The site considered here sets a mixed chemical problem: acidic side chains lie close to greasy ones, and an exposed arginine stands at the edge. A binder has to bury carbon against the greasy part without leaving the charges unanswered. The target was a TIR domain-containing protein from Actinomycetota, and the binder was a minibinder of 94 residues. Every structure and binding effect described below is a model prediction, not an experimental finding.

Target sequence: MAGSLPTASGRIFISYRREETAYPAGWLYDRLADRYGGGQVFKDVDSIQLGDDFVEAITRAVGSCDVVLVLIGDKWITIADEHGKRRLDDADDFVRLEIQAALTRNVRVIPILVDGARMPRADELPESLAKLVRRQALEFSPARFEFDTSRLFKVLA

Starting binder sequence: SPRLPEEETERNFRLIQEVLAELVPVLREMLAKFGFTMEHKFFYDPEEDRFHYIVEVFDERGRKIYELDLKFRPSAPPDEVYKFVKRRIKYFLR

A model of the two together, with the target as the first chain:
Amino acid sequence: MAGSLPTASGRIFISYRREETAYPAGWLYDRLADRYGGGQVFKDVDSIQLGDDFVEAITRAVGSCDVVLVLIGDKWITIADEHGKRRLDDADDFVRLEIQAALTRNVRVIPILVDGARMPRADELPESLAKLVRRQALEFSPARFEFDTSRLFKVLA
Amino acid sequence: SPRLPEEETERNFRLIQEVLAELVPVLREMLAKFGFTMEHKFFYDPEEDRFHYIVEVFDERGRKIYELDLKFRPSAPPDEVYKFVKRRIKYFLR
């Protein structure tokens, strides 16, 4: 597609919960990197150094992207820590921090609903993430990753 | 920061080595939950006057899927190095 997303400064961040969506995140990364160049797509913030404010570094890196893709599986809302507490309810949760950074800076956010996951309701999210439900989502299924990736490319154009 | 005396650098190297030895089993347990393994290396570069801590993470097929290459001053507090490395691996595993 000649009208593809990246300019010299365009960057795409993939937010995902490794426990739930690591495989589709990796596959999507590979397809986006093939399409837009490996320097334009990332799923980890590698620039954090000893002495840095971790939250500030994540916020700055994610908040400077053109697009953030948020992979949401069936258990994304309910995934709990070792104490049985929802991970999204922890203000220090890294997935929460990534999404919060994007929403606070009004970065383009595209929820990616994996394997028939539904969009969360606002009352299922902490306040800082509530605006996520207003964003237009795309559905991704394992059986149709090629077709669903093609739709994403059109949306990004 | 100015270069530390050689004896202090050696002492700090040993102190950090000790906290990393305590950390490694914790990291291996975190990684094992995902079927991952790790290798690591800790050394001093006298030309740069920096300690280096490198962690390589491998999937169940033995492919390297992540690398942390941390360089820091010998004056870095050992507990800060411990917390930072642990938090970086937690971020990778999020």
């Amino acid at each position: 597609m000649a009208g593809s997303l990246p300019t010299a400064s365009g960057r795409i961040f993939i937010s995902y919960r490794r426990e739930e969506t690591a495989y589709p995140a990796g596959w999507l990364y590979d397809r986006l990197a093939d399409r837009y160049g490996g320097g334009q797509v990332f799923k980890d913030v590698d620039s954090i150094q000893l002495g840095d404010d971790f939250v500030e570094a994540i916020t700055r890196a994610v908040g400077s992207c053109d697009v953030v893709l948020v992979l949401i599986g069936d258990k994304w809302i309910t995934i709990a820590d070792e104490h049985g507490k929802r991970r999204l309810d922890d203000a220090d949760d890294f997935v929460r921090l990534e999404i919060q950074a994007a929403l606070t800076r009004n970065v383009r956010v595209i929820p990616i609903l994996v394997d028939g996951a539904r969009m969360p309701r606002a009352d299922e999210l902490p306040e800082s993430l509530a605006k996520l439900v207003r964003r237009q989502a795309l559905e991704f299924s394992p059986a149709r990753f090629e077709f669903d990736t093609s739709r994403l490319f059109k949306v990004l154009a | 920061s100015p270069r530390l005396p050689e004896e202090e650098t050696e002492r700090n190297f040993r102190l950090i080595q000790e906290v990393l030895a305590e950390l490694v089993p914790v990291l291996r347990e975190m990684l094992a939950k995902f079927g991952f393994t790790m290798e690591h290396k800790f050394f001093y570069d006298p030309e740069e006057d920096r300690f280096h801590y490198i962690v390589e993470v491998f999937d169940e097929r033995g492919r390297k899927i992540y690398e942390l290459d941390l360089k820091f001053r010998p004056s870095a507090p050992p507990d800060e190095v411990y917390k930072f490395v642990k938090r970086r691996i937690k971020y990778f595993l999020r």

On the target, D44, D46 and E98 supplied negative charge, I48, L50, F54, I58 and F94 supplied greasy surface, and R18 was the exposed arginine. The starting binder met them mostly with its second helix. There F84 lay against I48, Q49, L50 and F54, Y91 reached both the greasy pocket and E98, and R88 and R94 faced the acidic side. F34, F36 and F92 gathered around R18. This design was the first incumbent, against which the first substitutions were compared.

The first round combined E7R, on the binder's first helix, with K90E, on its second. The bond with the target was predicted to be about as strong as in the incumbent, which was retained. Neither residue 7 had a steady contact before or after the change, and residue 90 only grazed the target's F94 as lysine and again as glutamate. With so little contact at either position, a reversal of charge probably had little to act on.

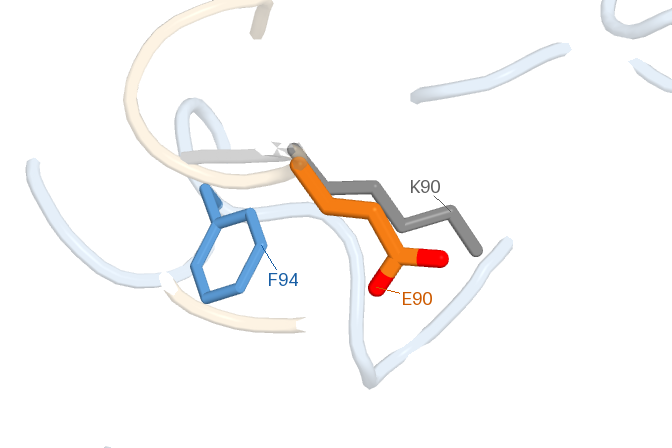
K90E on the binder, with the old side chain in gray, the new one in orange and the target's F94 in blue. Throughout, dashed lines are the polar contacts of just the one model drawn; the discussion ignores those that don't recur across predictions.

The next round again carried K90E, now with Y66K on the binder's third strand. As long as Y66K + K90E was included, the binder was predicted to outbind the incumbent, and the pair was carried forward. Y66 had made no steady contact, whereas K66 formed salt bridges with the target's D44 and D46. The binder's R88 also gained salt bridges with both aspartates. E90 still only grazed F94. Added positive charge facing two acids is the likeliest reason for the gain, although Y66K was not tried alone.

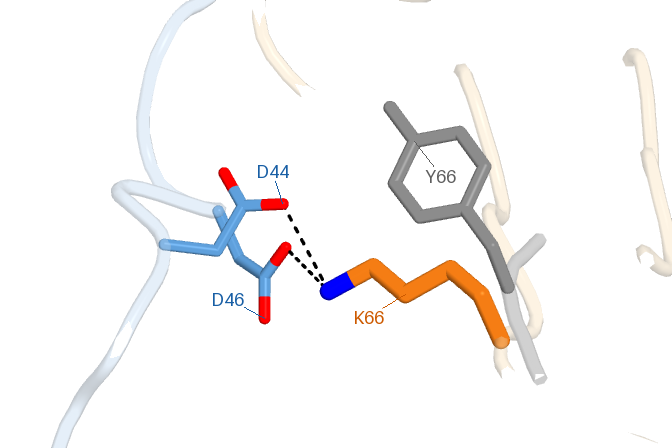
Y66K on the binder, with the target's D44 and D46.

F84M + E90R then altered two positions on the second helix. The change was predicted to hurt binding, and the incumbent stayed. F84 had covered I48, Q49, L50 and F54 of the target, while M84 kept only L50 and F54. R90 lay more firmly against F94 than E90 had, and Y91 gained contact with F54. The narrower cover at position 84 may explain the loss, but the pairing leaves the share of each substitution open.

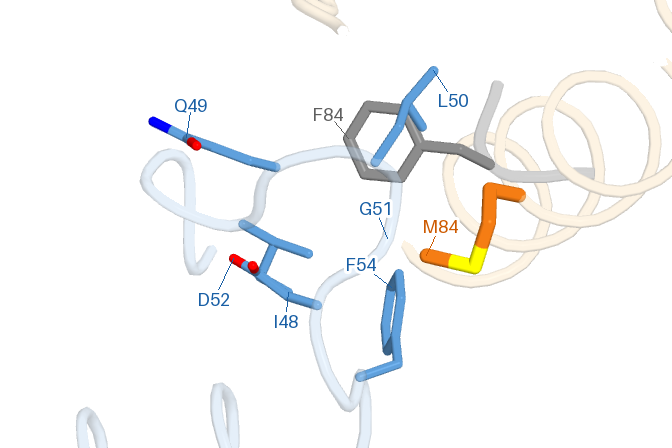
F84M on the binder, with the target's I48, Q49, L50, G51, D52 and F54.

F34Q replaced an aromatic residue on the first helix with a polar amide. Where it was made, the binder's predicted affinity slipped, and the substitution was dropped. F34 had rested against R18 and E19 of the target; Q34 made only fleeting contact with them. Elsewhere, the salt bridge to D44 passed from the binder's R88 to its R94, which also came near the like charge of R18. The loss of aromatic surface beside R18 probably mattered most.

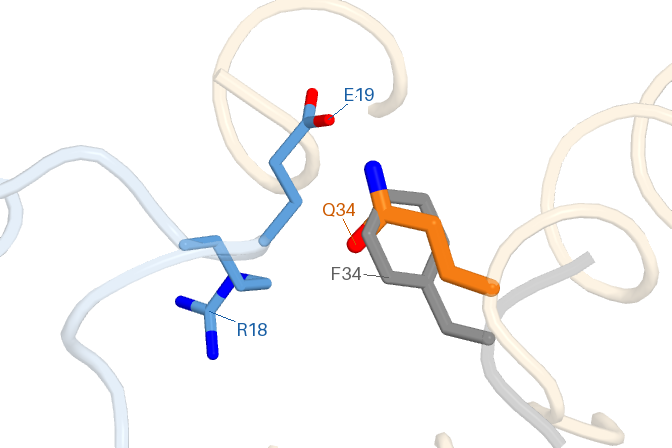
F34Q on the binder, with the target's R18 and E19.

Y91Q made a similar exchange in the middle of the second helix. Predicted binding affinity following the substitution turned out lower, so the incumbent was kept. Y91 had lain against D44, V45, I58 and F94 and had hydrogen-bonded to E98. Q91 kept contact with F94 and bonded to the backbone of V45, but lost the rest of that packing and the bond to E98. Glutamine has no aromatic ring, which probably left the greasy pocket poorly filled.

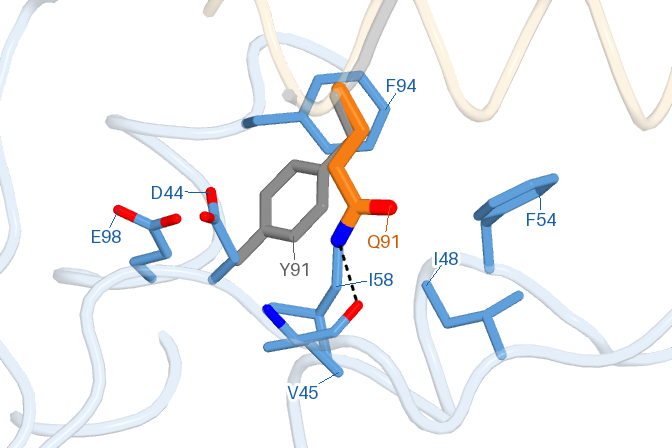
Y91Q on the binder, with the target's D44, V45, I48, F54, I58, F94 and E98.

F92I, one residue further along, exchanged an aromatic side chain for a branched aliphatic one. The affinity of the variant, set against the incumbent, was predicted to come out behind, and F92 was retained. The backbone of residue 92 still hydrogen-bonded to the target's R18, but the side chain no longer lay against that arginine. The binder's Y91 also lost I58, and its R94 lost its packing against E98. Isoleucine offers no flat aromatic face to R18, a plausible reason for the weaker result.

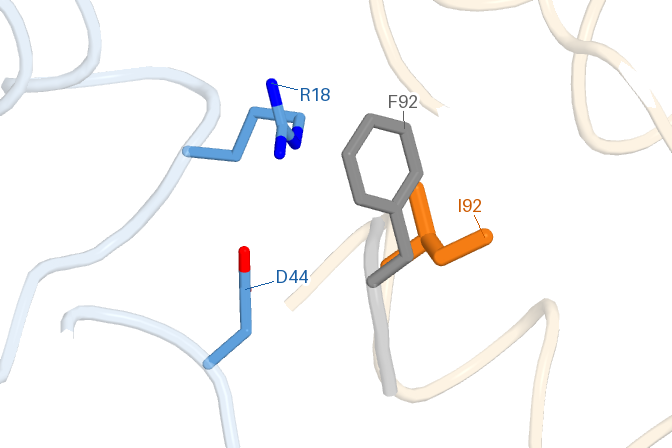
F92I on the binder, with the target's R18 and D44.

E90A removed the charge that had been introduced at position 90. In this variant the bond with the target was predicted to be about as strong as in the incumbent, which did not change. Alanine, like glutamate, only skimmed F94. The binder's R87 lost its contact with F94, and the salt bridge to D44 moved from R88 to R94. The predicted affinity evidently survived that exchange between arginines, perhaps because D44 still had a positive partner.

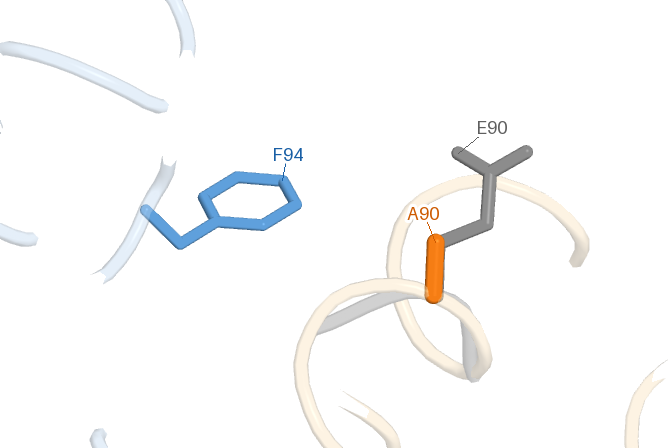
E90A on the binder, with the target's F94.

F36L changed a loop residue near the target's R18. As long as it was included, the binder was predicted to outbind the incumbent, so F36L joined Y66K and K90E in the design carried forward. F36 had rested against R18, while L36 made no steady contact at all. In compensation, R88 gained a hydrogen bond to the backbone of V45, and Y91 settled against E98. The contacts do not clearly explain why giving up an aromatic contact should have helped.

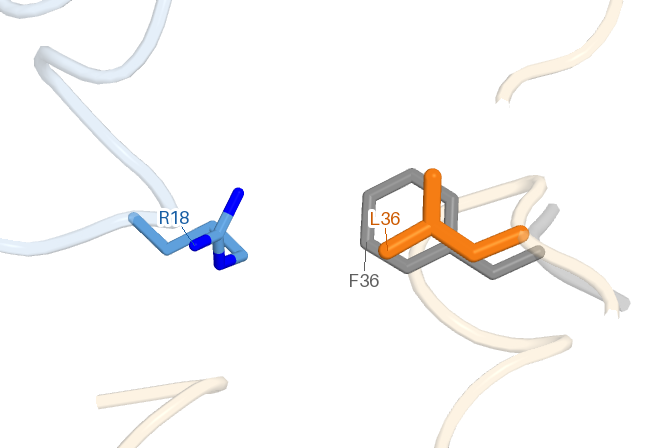
F36L on the binder, with the target's R18.

R87I exchanged a charged residue on the second helix for a greasy one. The change was predicted to be neutral for binding, and the incumbent was left as it was. Both side chains lay against F54 and F94 of the target. Around them, R88 gave up its salt bridge with D44 and its bond to the backbone of V45, but formed bonds to the backbones of D46 and I48. Since both neighbours of residue 87 are greasy, its carbon surface probably counted for more than its charge.

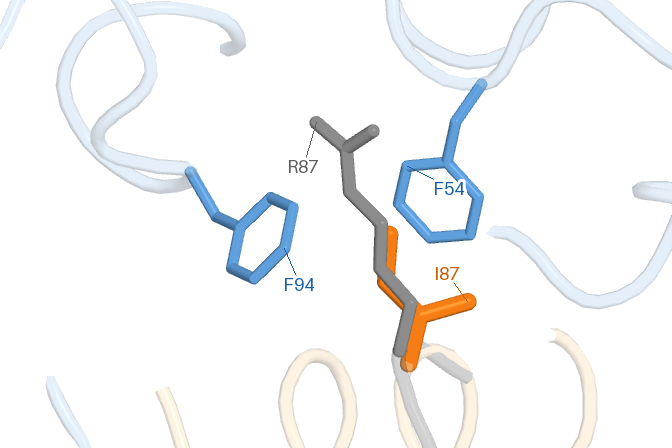
R87I on the binder, with the target's F54 and F94.

V57I + K83A paired a substitution on the second strand with one on the second helix. Where both were made, the binder's predicted affinity was essentially preserved, and neither was adopted. Neither position had a steady contact with the target before or after. Distance from the interface is the simplest explanation for the small effect.

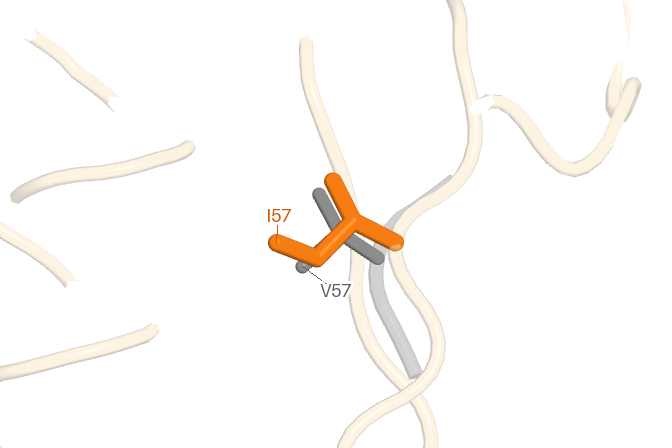
V57I on the binder, where no target residue is close enough to be drawn.

F84L + R94M struck two contact residues together, one on the second helix and one in the loop at the binder's end. Predicted binding affinity following the pair turned out far lower, and the incumbent stood. F84 had covered I48, Q49, L50 and F54. R94 had formed a salt bridge with E98, bonded to the backbone of K43 and lain against Y16, F94, V95 and E98, while its own backbone bonded to that of R18. For the variant, the model gave no placement reliable enough to read contacts from. Loss of the positive charge at 94 may have contributed, but the two substitutions cannot be separated.

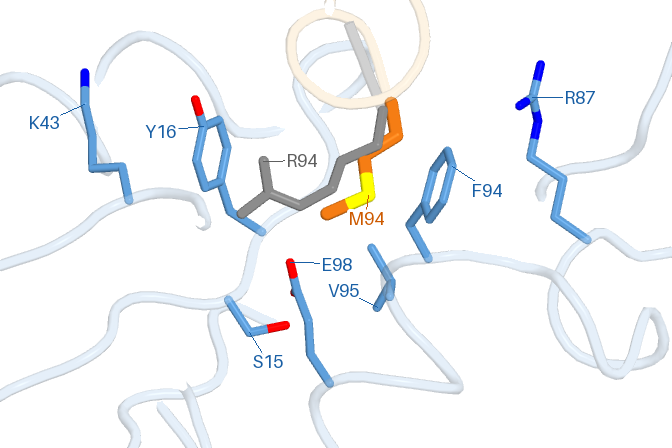
R94M on the binder, with the target's S15, Y16, K43, R87, F94, V95 and E98.

F34Y returned to the first helix, this time keeping an aromatic ring and adding a hydroxyl. The affinity of the variant, set against the incumbent, was predicted to come out about even, and F34 remained. Y34 lay against R18 and E19 just as F34 had. Beside F34Q, this suggests that the ring mattered here and that the hydroxyl added little.

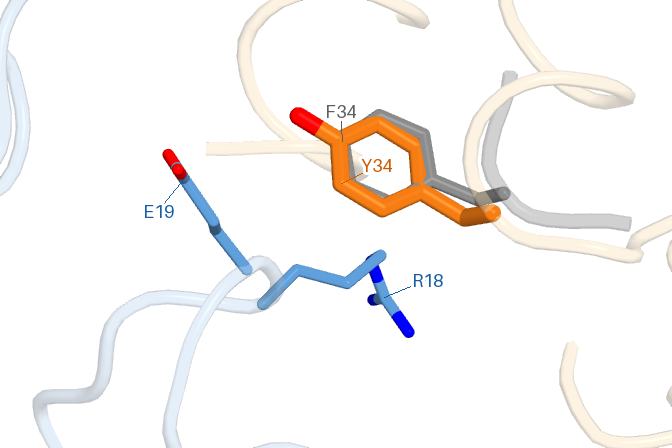
F34Y on the binder, with the target's R18 and E19.

E80I + R88L made two positions on the second helix greasier. In this variant the bond with the target was predicted to be far weaker than in the incumbent, and both substitutions were rejected. I80 rested against L50, which E80 had only brushed. L88 kept its contact with F54 but lost the salt bridges to D44 and D46 and the bond to the backbone of V45. Y91 also lost its hydrogen bond to E98. Removing a positive charge from between two aspartates is the likelier cause, though the pair was not split.

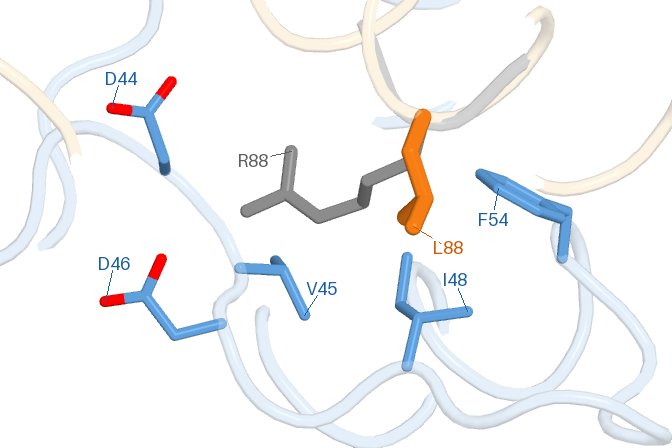
R88L on the binder, with the target's D44, V45, D46, I48 and F54.

V57I was then made by itself on the second strand. As long as it was included, the binder was predicted to track the incumbent closely, and V57 was kept. Residue 57 had no steady contact in either form. R88 lost its bond to the backbone of V45, yet the prediction hardly moved, so that bond was probably not decisive.

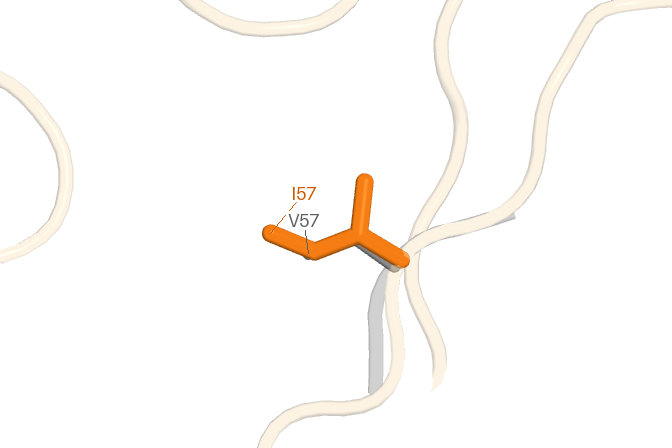
V57I on the binder, where no target residue is close enough to be drawn.

F84M + R88P changed two contact residues on the second helix. The change was predicted to hurt binding badly, and the incumbent held. M84 kept only L50 out of the four residues that F84 had covered. P88 still touched F54 but, like L88 earlier, had no salt bridge to D44 or D46. Loss of charge at 88 is again a plausible cause, with the smaller cover at 84 possibly adding to it.

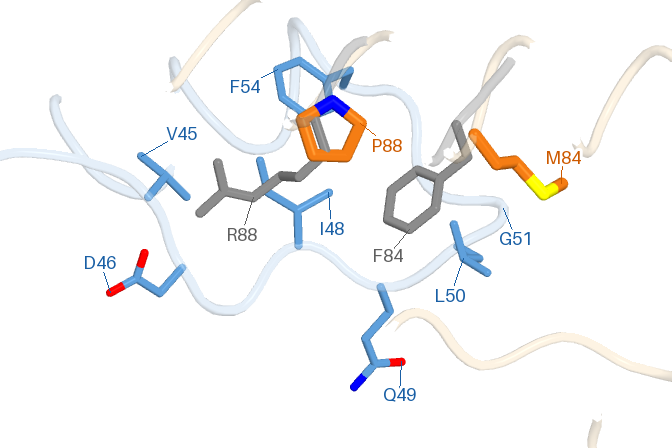
F84M and R88P on the binder, with the target's V45, D46, I48, Q49, L50, G51 and F54.

R87Y + Y91F altered the aromatic content of the second helix at two places. Where both were made, the binder's predicted affinity slipped, and the incumbent was retained. Y87 kept F54 but lost F94. F91 still lay against D44, V45, I58 and F94 and gained F54, but it lost I48, E98 and the hydrogen bond to E98. Without its hydroxyl, residue 91 could no longer answer that acid, which may account for some of the loss; the part played by R87Y is unresolved.

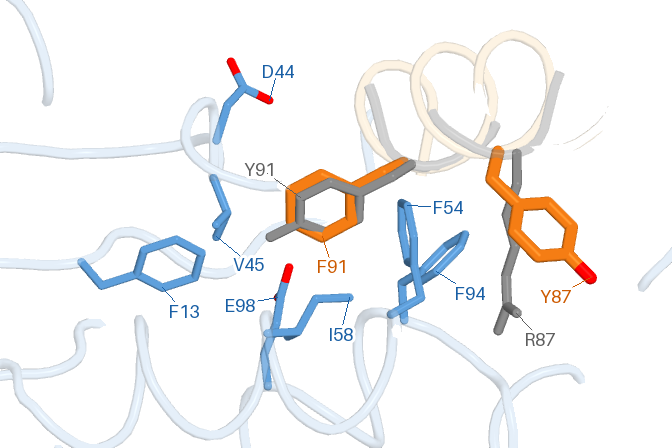
Y91F and R87Y on the binder, with the target's F13, D44, V45, F54, I58, F94 and E98.

The best design overall was therefore the starting binder with Y66K, K90E and F36L, predicted to bind far better than the start.

Final binder sequence: SPRLPEEETERNFRLIQEVLAELVPVLREMLAKFGLTMEHKFFYDPEEDRFHYIVEVFDERGRKIKELDLKFRPSAPPDEVYKFVKRRIEYFLR

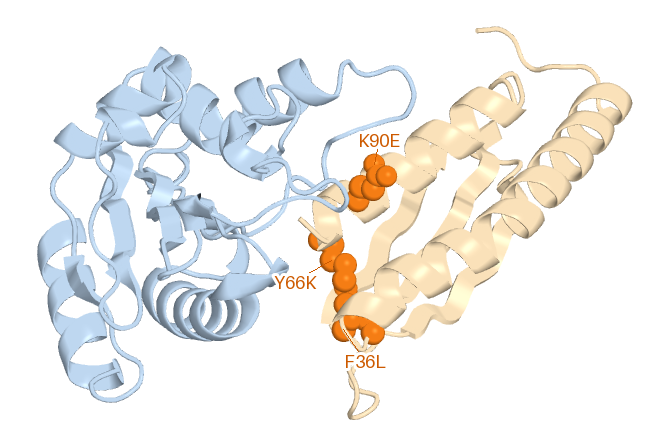
The whole final complex, with the target in pale blue, the binder in pale orange and the side chains that differ from the start as orange spheres.

Taken together, the predictions favor a binder that answers each part of this site in kind. Toward D44 and D46 they favor positive charge: arginine at 88, whose loss accompanied two large drops, and probably lysine at 66. Toward R18 they favor an aromatic ring at 34, phenylalanine or tyrosine, and phenylalanine rather than isoleucine at 92. More aromatic contact with R18 was not always better, since leucine at 36 was preferred. Position 91 calls for tyrosine, whose ring fills the pocket around I58 and F94 while its hydroxyl reaches E98; glutamine was worse, and phenylalanine was worse in company with R87Y. Phenylalanine at 84 and arginine at 94 look worth keeping, the first for its cover over I48 to F54 and the second for its pairing with E98, though both were tested only in combinations. Position 87 accepted isoleucine, position 90 accepted alanine as readily as glutamate, and position 57 was indifferent to a slightly larger side chain. What the predictions advise against is polar amides in place of the aromatics at 34 and 91, and uncharged residues at 88 opposite the aspartates.